# A nanobody against an actinomycete acyl carrier protein

The starting design is a 117-residue nanobody that meets an acyl carrier protein from Actinomycetes through CDR2, CDR3 and a framework face.

Target sequence: MTTQPTDLDTLEKLVIQQIEEETGHQNVTLAGKLNELDMDSLTFSEVLMNLERQLGVGLDLVETFEINRDTSVADLLRAISAEL

Starting design: QVQLQESGGGLVQPGGSLRLSCAASGSISSTFAVGWYRQAPGKQREPVAISARRGVALYAEPVKGRFTISRDNAQNKVYLQMNSLKPEDTAVYYCWLSKPFGSGASWGQGTQVTVSS

The two are predicted to dock like this:
């Protein structure tokens, strides 16, 4: 089931779902800060690997995407969408 | 550092059309992602249309079929054709660009689009 999303809303749902599954947080929103969601480097890598599998595309973000205290779920969604 | 400047906003009646332009101060490569975001009063900035690095165009559901993103890399411009405009499309529209391997994005200053009778 590796199909490209047809729109941004579908991609948003996939990203939020993976964050919730890997971090255990619920009701994650685009405004959520990744550091407040317990998104350490290992968890981030697992989220990206799962998304790459679902999307069927390499997301070259493990080495290039910076997470600081201001980095949001919306920022990650933008970075993922840019790579498609 | 690339600077972005939007133009083409304005007041239009429901059902009308506008074409937004975004001029980049430097060369834009086909490997850059470009896009348009919008922010209505009291709401978060939201994605509208993205032309991704590998050629995928993605649209937010409310605009799908009505808006078309395009770009002219030779002229360093990004466009958003907006057809069948609705009052809920009223917002400040921002152009956006992300380079490969970059940790951030370049944003324009925004252009106001108002759809009203």

Numbering is sequential along each chain, not an antibody scheme. CDR2 lies across the target's C-terminal residues A82, E83 and L84 and reaches target L8. Binder Y37, W96 and W107 gather around target R78, while binder F101 rests on target T64.

All structures and binding effects here are computed predictions, not experimental measurements. Each candidate carries replacements in the binder and is compared with the incumbent, the best design so far.

## Y59->W

Q: What does Y59->W do in CDR2?

A: It ties with the incumbent in silico and is dropped. Both residues make the same backbone hydrogen bond with target L8, which needs no particular ring.

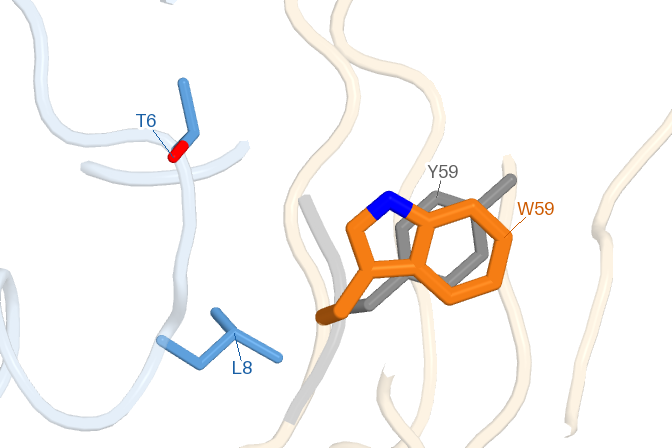
Y59->W near target T6 and L8, with the old side chain gray, the new one orange and target residues blue. The close-ups each come from a single predicted structure, whose polar contacts are dashed; the discussion ignores those that don't recur across predictions.

## A57->I

Q: How does A57->I in CDR2 fare?

A: This candidate outperforms in silico and becomes the incumbent. Neither residue holds a steady target contact, so the effect is probably indirect. Binder L58 gains packing on target P5, and binder A105 on target R78, while binder E61 no longer sits near the like charge of target D9.

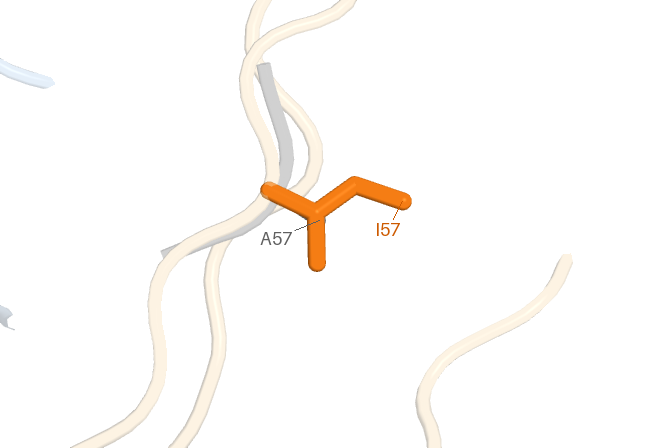
A57->I, with no target residue close enough to draw.

## R54->L

Q: What follows from R54->L in CDR2?

A: Performance in silico is essentially unchanged, and arginine stays. Leucine gives up packing on target V57 and a hydrogen bond to target G58's backbone, but still packs on target L84 and bonds to it backbone to backbone. Those retained contacts may matter more.

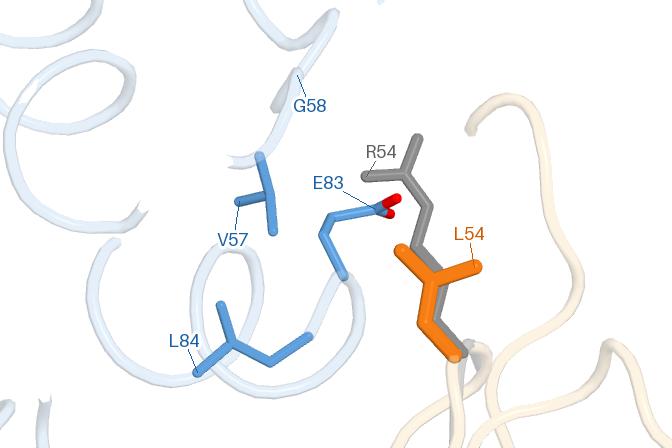
R54->L with target V57, G58, E83 and L84.

## A52->V and Y59->W

Q: What happens when A52->V joins Y59->W in CDR2?

A: The pair underperforms badly in silico, with no reliable placement, and is discarded. Binder A52 had nestled against target A82 and L84. Since Y59->W was neutral earlier, crowding by the branched valine is the likelier cause, though it is not tested alone.

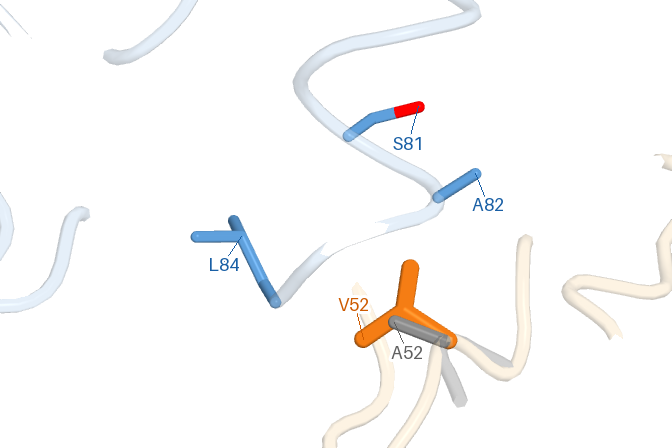
A52->V laid onto the earlier design's pose, with target S81, A82 and L84.

## L58->Y and G102->P

Q: How do L58->Y in CDR2 and G102->P in CDR3 fare together?

A: They underperform heavily in silico and are rejected. The binding arrangement becomes uncertain. Binder L58 had packed against target P5, D7 and L8, whereas G102 only grazed target T64. A bulkier ring or a stiffer loop could be responsible.

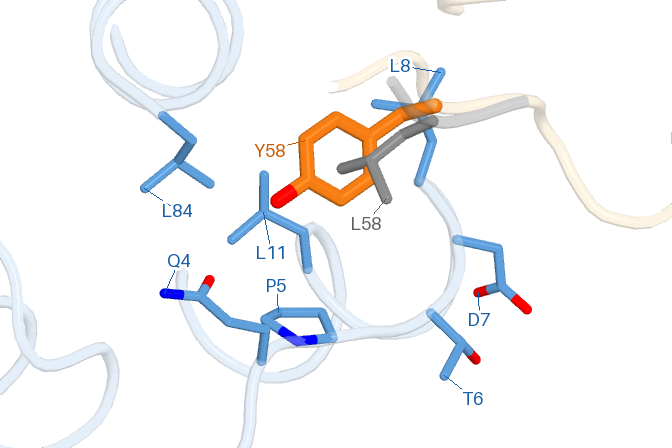
L58->Y beside the target's Q4 to L8 stretch, L11 and L84.

## S103->P and G104->S

Q: What comes of S103->P with G104->S in CDR3?

A: Together they outperform the incumbent in silico, and both are kept. Neither position steadily touches the target, before or after. Elsewhere, binder Y37 gains hydrogen bonds to the backbone of target A74 and R78, and binder Q44 meets target L30, although binder I50 leaves target L8. A less flexible loop may seat the framework better, but neither replacement can take sole credit.

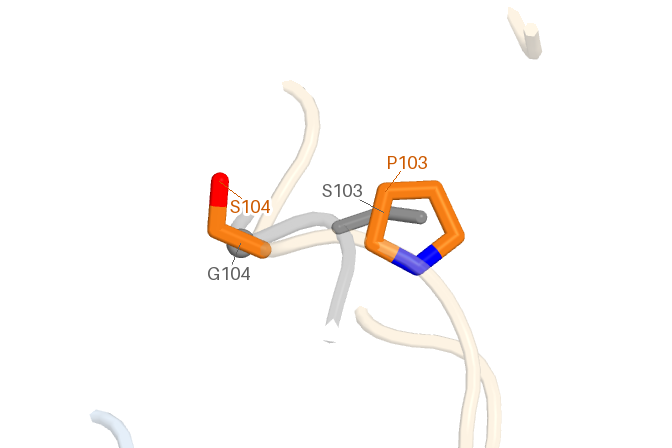
S103->P and G104->S, with no target residue near enough to show.

## L58->Y

Q: What does L58->Y do alone?

A: It underperforms by a wide margin in silico, so leucine stays. Leucine lay along target P5, T6, D7 and L8. Tyrosine retains only L8 among these, adding packing on target L84 and a hydrogen bond to target Q4, while binder K64 loses target D7. The new contacts apparently cannot compensate for the lost fit along the N-terminal stretch.

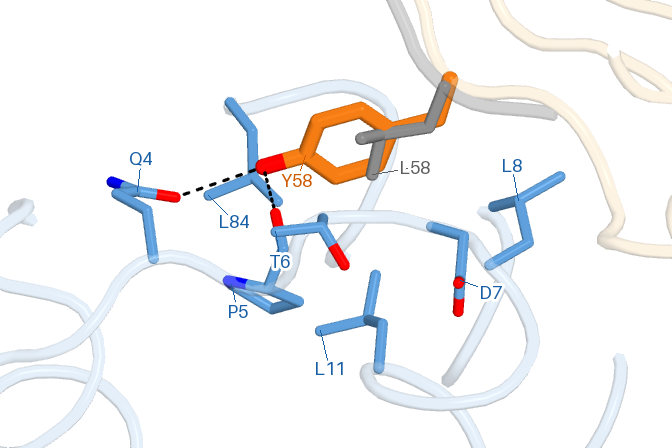
L58->Y with target Q4 to L8, L11 and L84.

## L58->Y and Y59->N

Q: What results from combining L58->Y with Y59->N?

A: In silico the combination greatly underperforms and is set aside. No dependable pose emerges to replace L58's packing or Y59's backbone bond with target L8. L58->Y alone was already costly, so asparagine's contribution is unclear.

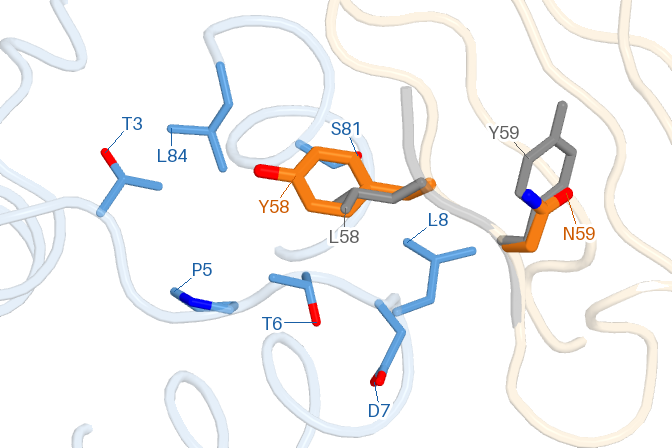
L58->Y and Y59->N with target T3, P5 to L8, S81 and L84.

## I57->T and F101->G

Q: How does the design respond to I57->T in CDR2 and F101->G in CDR3?

A: It underperforms sharply in silico, and neither is adopted. Position 57 still has no steady contact, and glycine loses only F101's faint touch on target D60. Yet binder Y37 loses both hydrogen bonds to the target backbone, and binder P47 leaves target L77. Either replacement could have disturbed the seating indirectly.

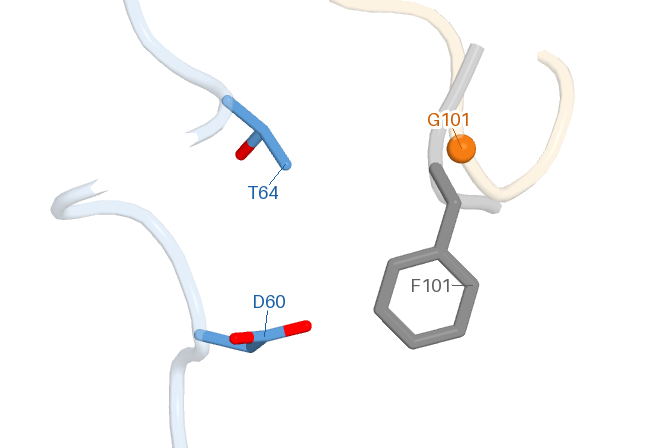
F101->G with target D60 and T64.

## Y59->D and F101->L

Q: What about Y59->D in CDR2 with F101->L in CDR3?

A: The candidate underperforms severely in silico and is dropped. Aspartate keeps the backbone bond with target L8, while leucine makes no steady contact. The same Y37 and P47 contacts disappear as in the previous candidate, suggesting that F101 supports the framework's position. Added negative charge near the target's acidic N-terminal region may also hurt.

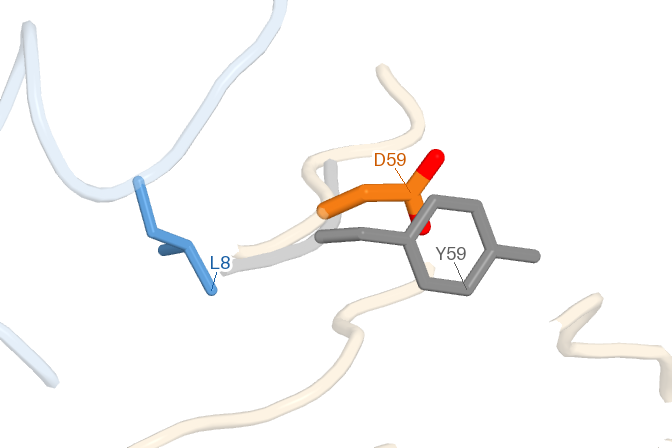
Y59->D beside target L8.

## R54->P

Q: What is the effect of R54->P in CDR2?

A: Proline underperforms drastically in silico, leaving the docking uncertain, and is rejected. In this incumbent, R54 forms a salt bridge with target E83 and a backbone bond with target L84. Leucine was tolerated earlier, so lost charge is an unlikely explanation. Proline lacks an amide hydrogen and restricts the backbone, which probably disrupts the pairing.

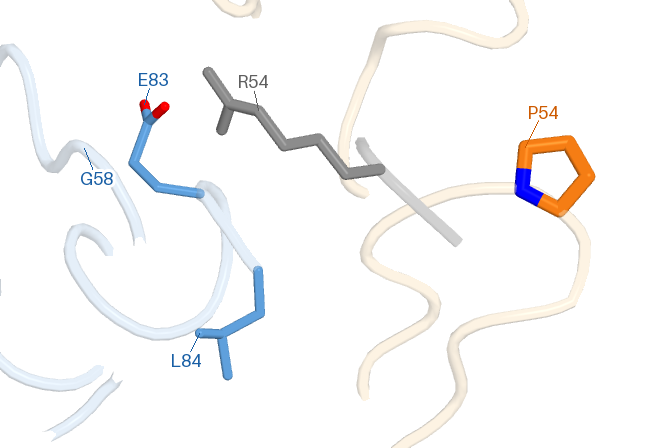
R54->P laid onto the earlier design's pose, with target G58, E83 and L84.

## G102->S

Q: Where does G102->S in CDR3 lead?

A: Serine outperforms glycine in silico, giving a new incumbent. It merely brushes target L61, where glycine had no steady contact. Neighbouring binder P103, however, now packs on target T64 and F65 and hydrogen-bonds through its backbone to target R78. Serine plausibly favors a loop shape that brings the proline into contact. Binder R54 loses its bond to target E83's backbone.

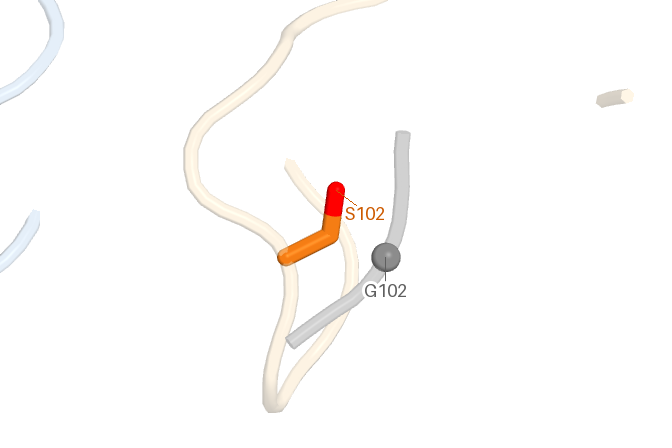
G102->S, with no target residue within drawing range.

## R53->Y and P103->I

Q: How do R53->Y in CDR2 and P103->I in CDR3 compare with the incumbent?

A: They underperform in silico and are not retained. Both keep their backbone bonds, to target A82 and R78 respectively. But tyrosine forfeits the salt bridge with target E83, and isoleucine the packing on target T64 and F65. Either loss could explain the decline.

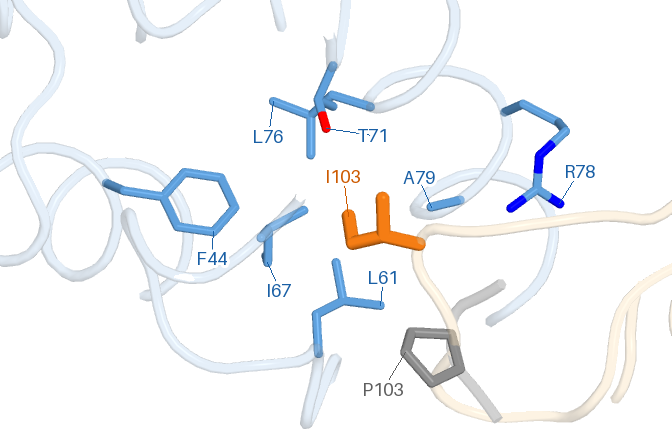
P103->I with target residues including L61, I67, L76, R78 and A79.

## I50->L and S104->T

Q: What do I50->L in CDR2 and S104->T in CDR3 change?

A: The candidate runs level in silico, so the incumbent stands. Leucine keeps contact with target S81 and adds target L8, while threonine, like serine, only skims target R78. These conservative replacements leave the chemistry much as it was.

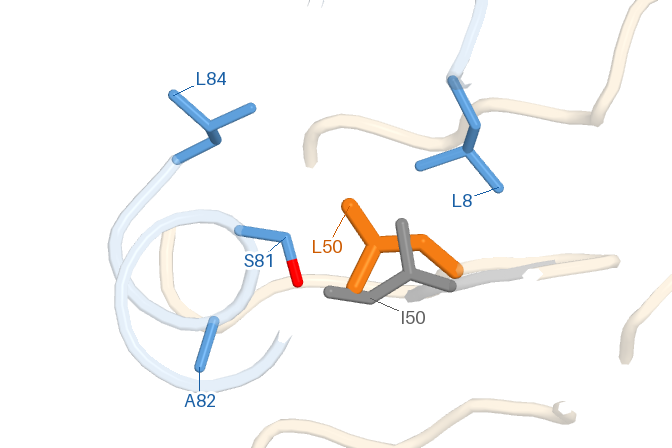
I50->L with target L8, S81, A82 and L84.

## A52->G

Q: What happens with A52->G in CDR2?

A: There is no appreciable difference in silico, and alanine remains. Removing the methyl group reduces packing on target A82 and L84 to light contact. Binder G55 and V56 gain backbone bonds with target L84, perhaps offsetting that loss.

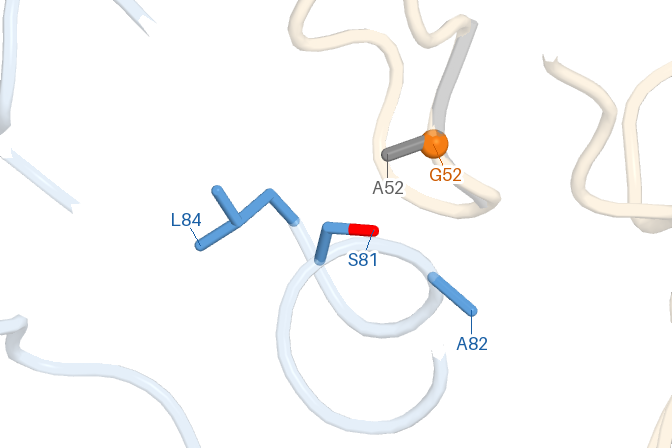
A52->G with target S81, A82 and L84.

## P103->E

Q: How does P103->E in CDR3 perform?

A: It underperforms in silico, so proline stays. Glutamate still packs on target T64 and F65, but loses the backbone bond to target R78 and approaches the negative charge of target E66. Repulsion and a looser loop are both plausible causes.

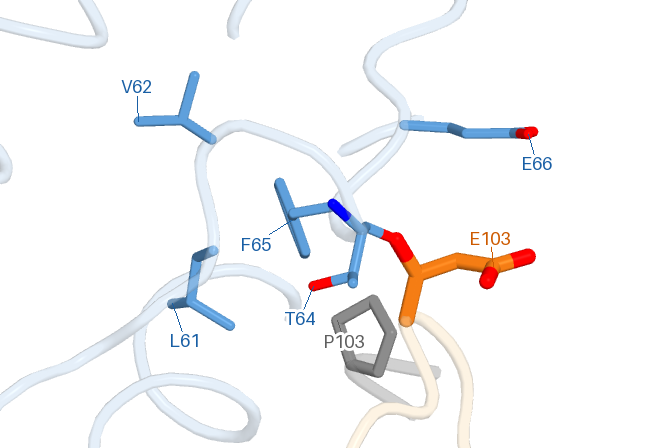
P103->E with target L61, V62, T64, F65 and E66.

## The resulting design

The best design carries A57->I, G102->S, S103->P and G104->S. It far outperforms the start in silico, with a confidently predicted interface.

Final sequence: QVQLQESGGGLVQPGGSLRLSCAASGSISSTFAVGWYRQAPGKQREPVAISARRGVILYAEPVKGRFTISRDNAQNKVYLQMNSLKPEDTAVYYCWLSKPFSPSASWGQGTQVTVSS

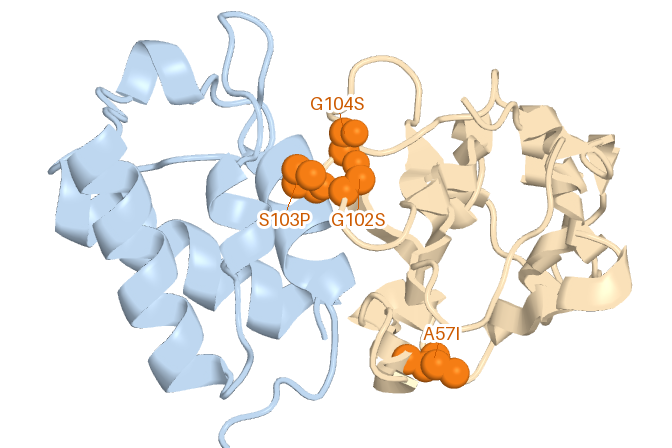
The final complex, with the target pale blue, the binder pale orange and side chains that differ from the start as orange spheres.

## What the predictions favor

At the target's C-terminus, the predictions favor a small residue at binder 52 and backbone pairing from binder 53 and 54 to target A82 and L84. R53 adds a salt bridge with target E83. Position 54 accepts arginine or leucine, but proline is best avoided, as probably is valine at 52.

Along target P5 to L8, they favor leucine over tyrosine at binder 58. Position 59 pairs through its backbone and accepts tyrosine or tryptophan, while binder K64 complements target D7.

Around target R78, the modelled interface rests on the aromatic binder residues Y37, W96 and W107, joined by CDR3. That loop does best with S102, P103 and S104, placing proline against target T64 and F65 and avoiding an acidic side chain near target E66. Residues with little direct contact also deserve care: isoleucine is favored over alanine at binder 57, and F101 seems worth keeping, although it was only replaced alongside other changes.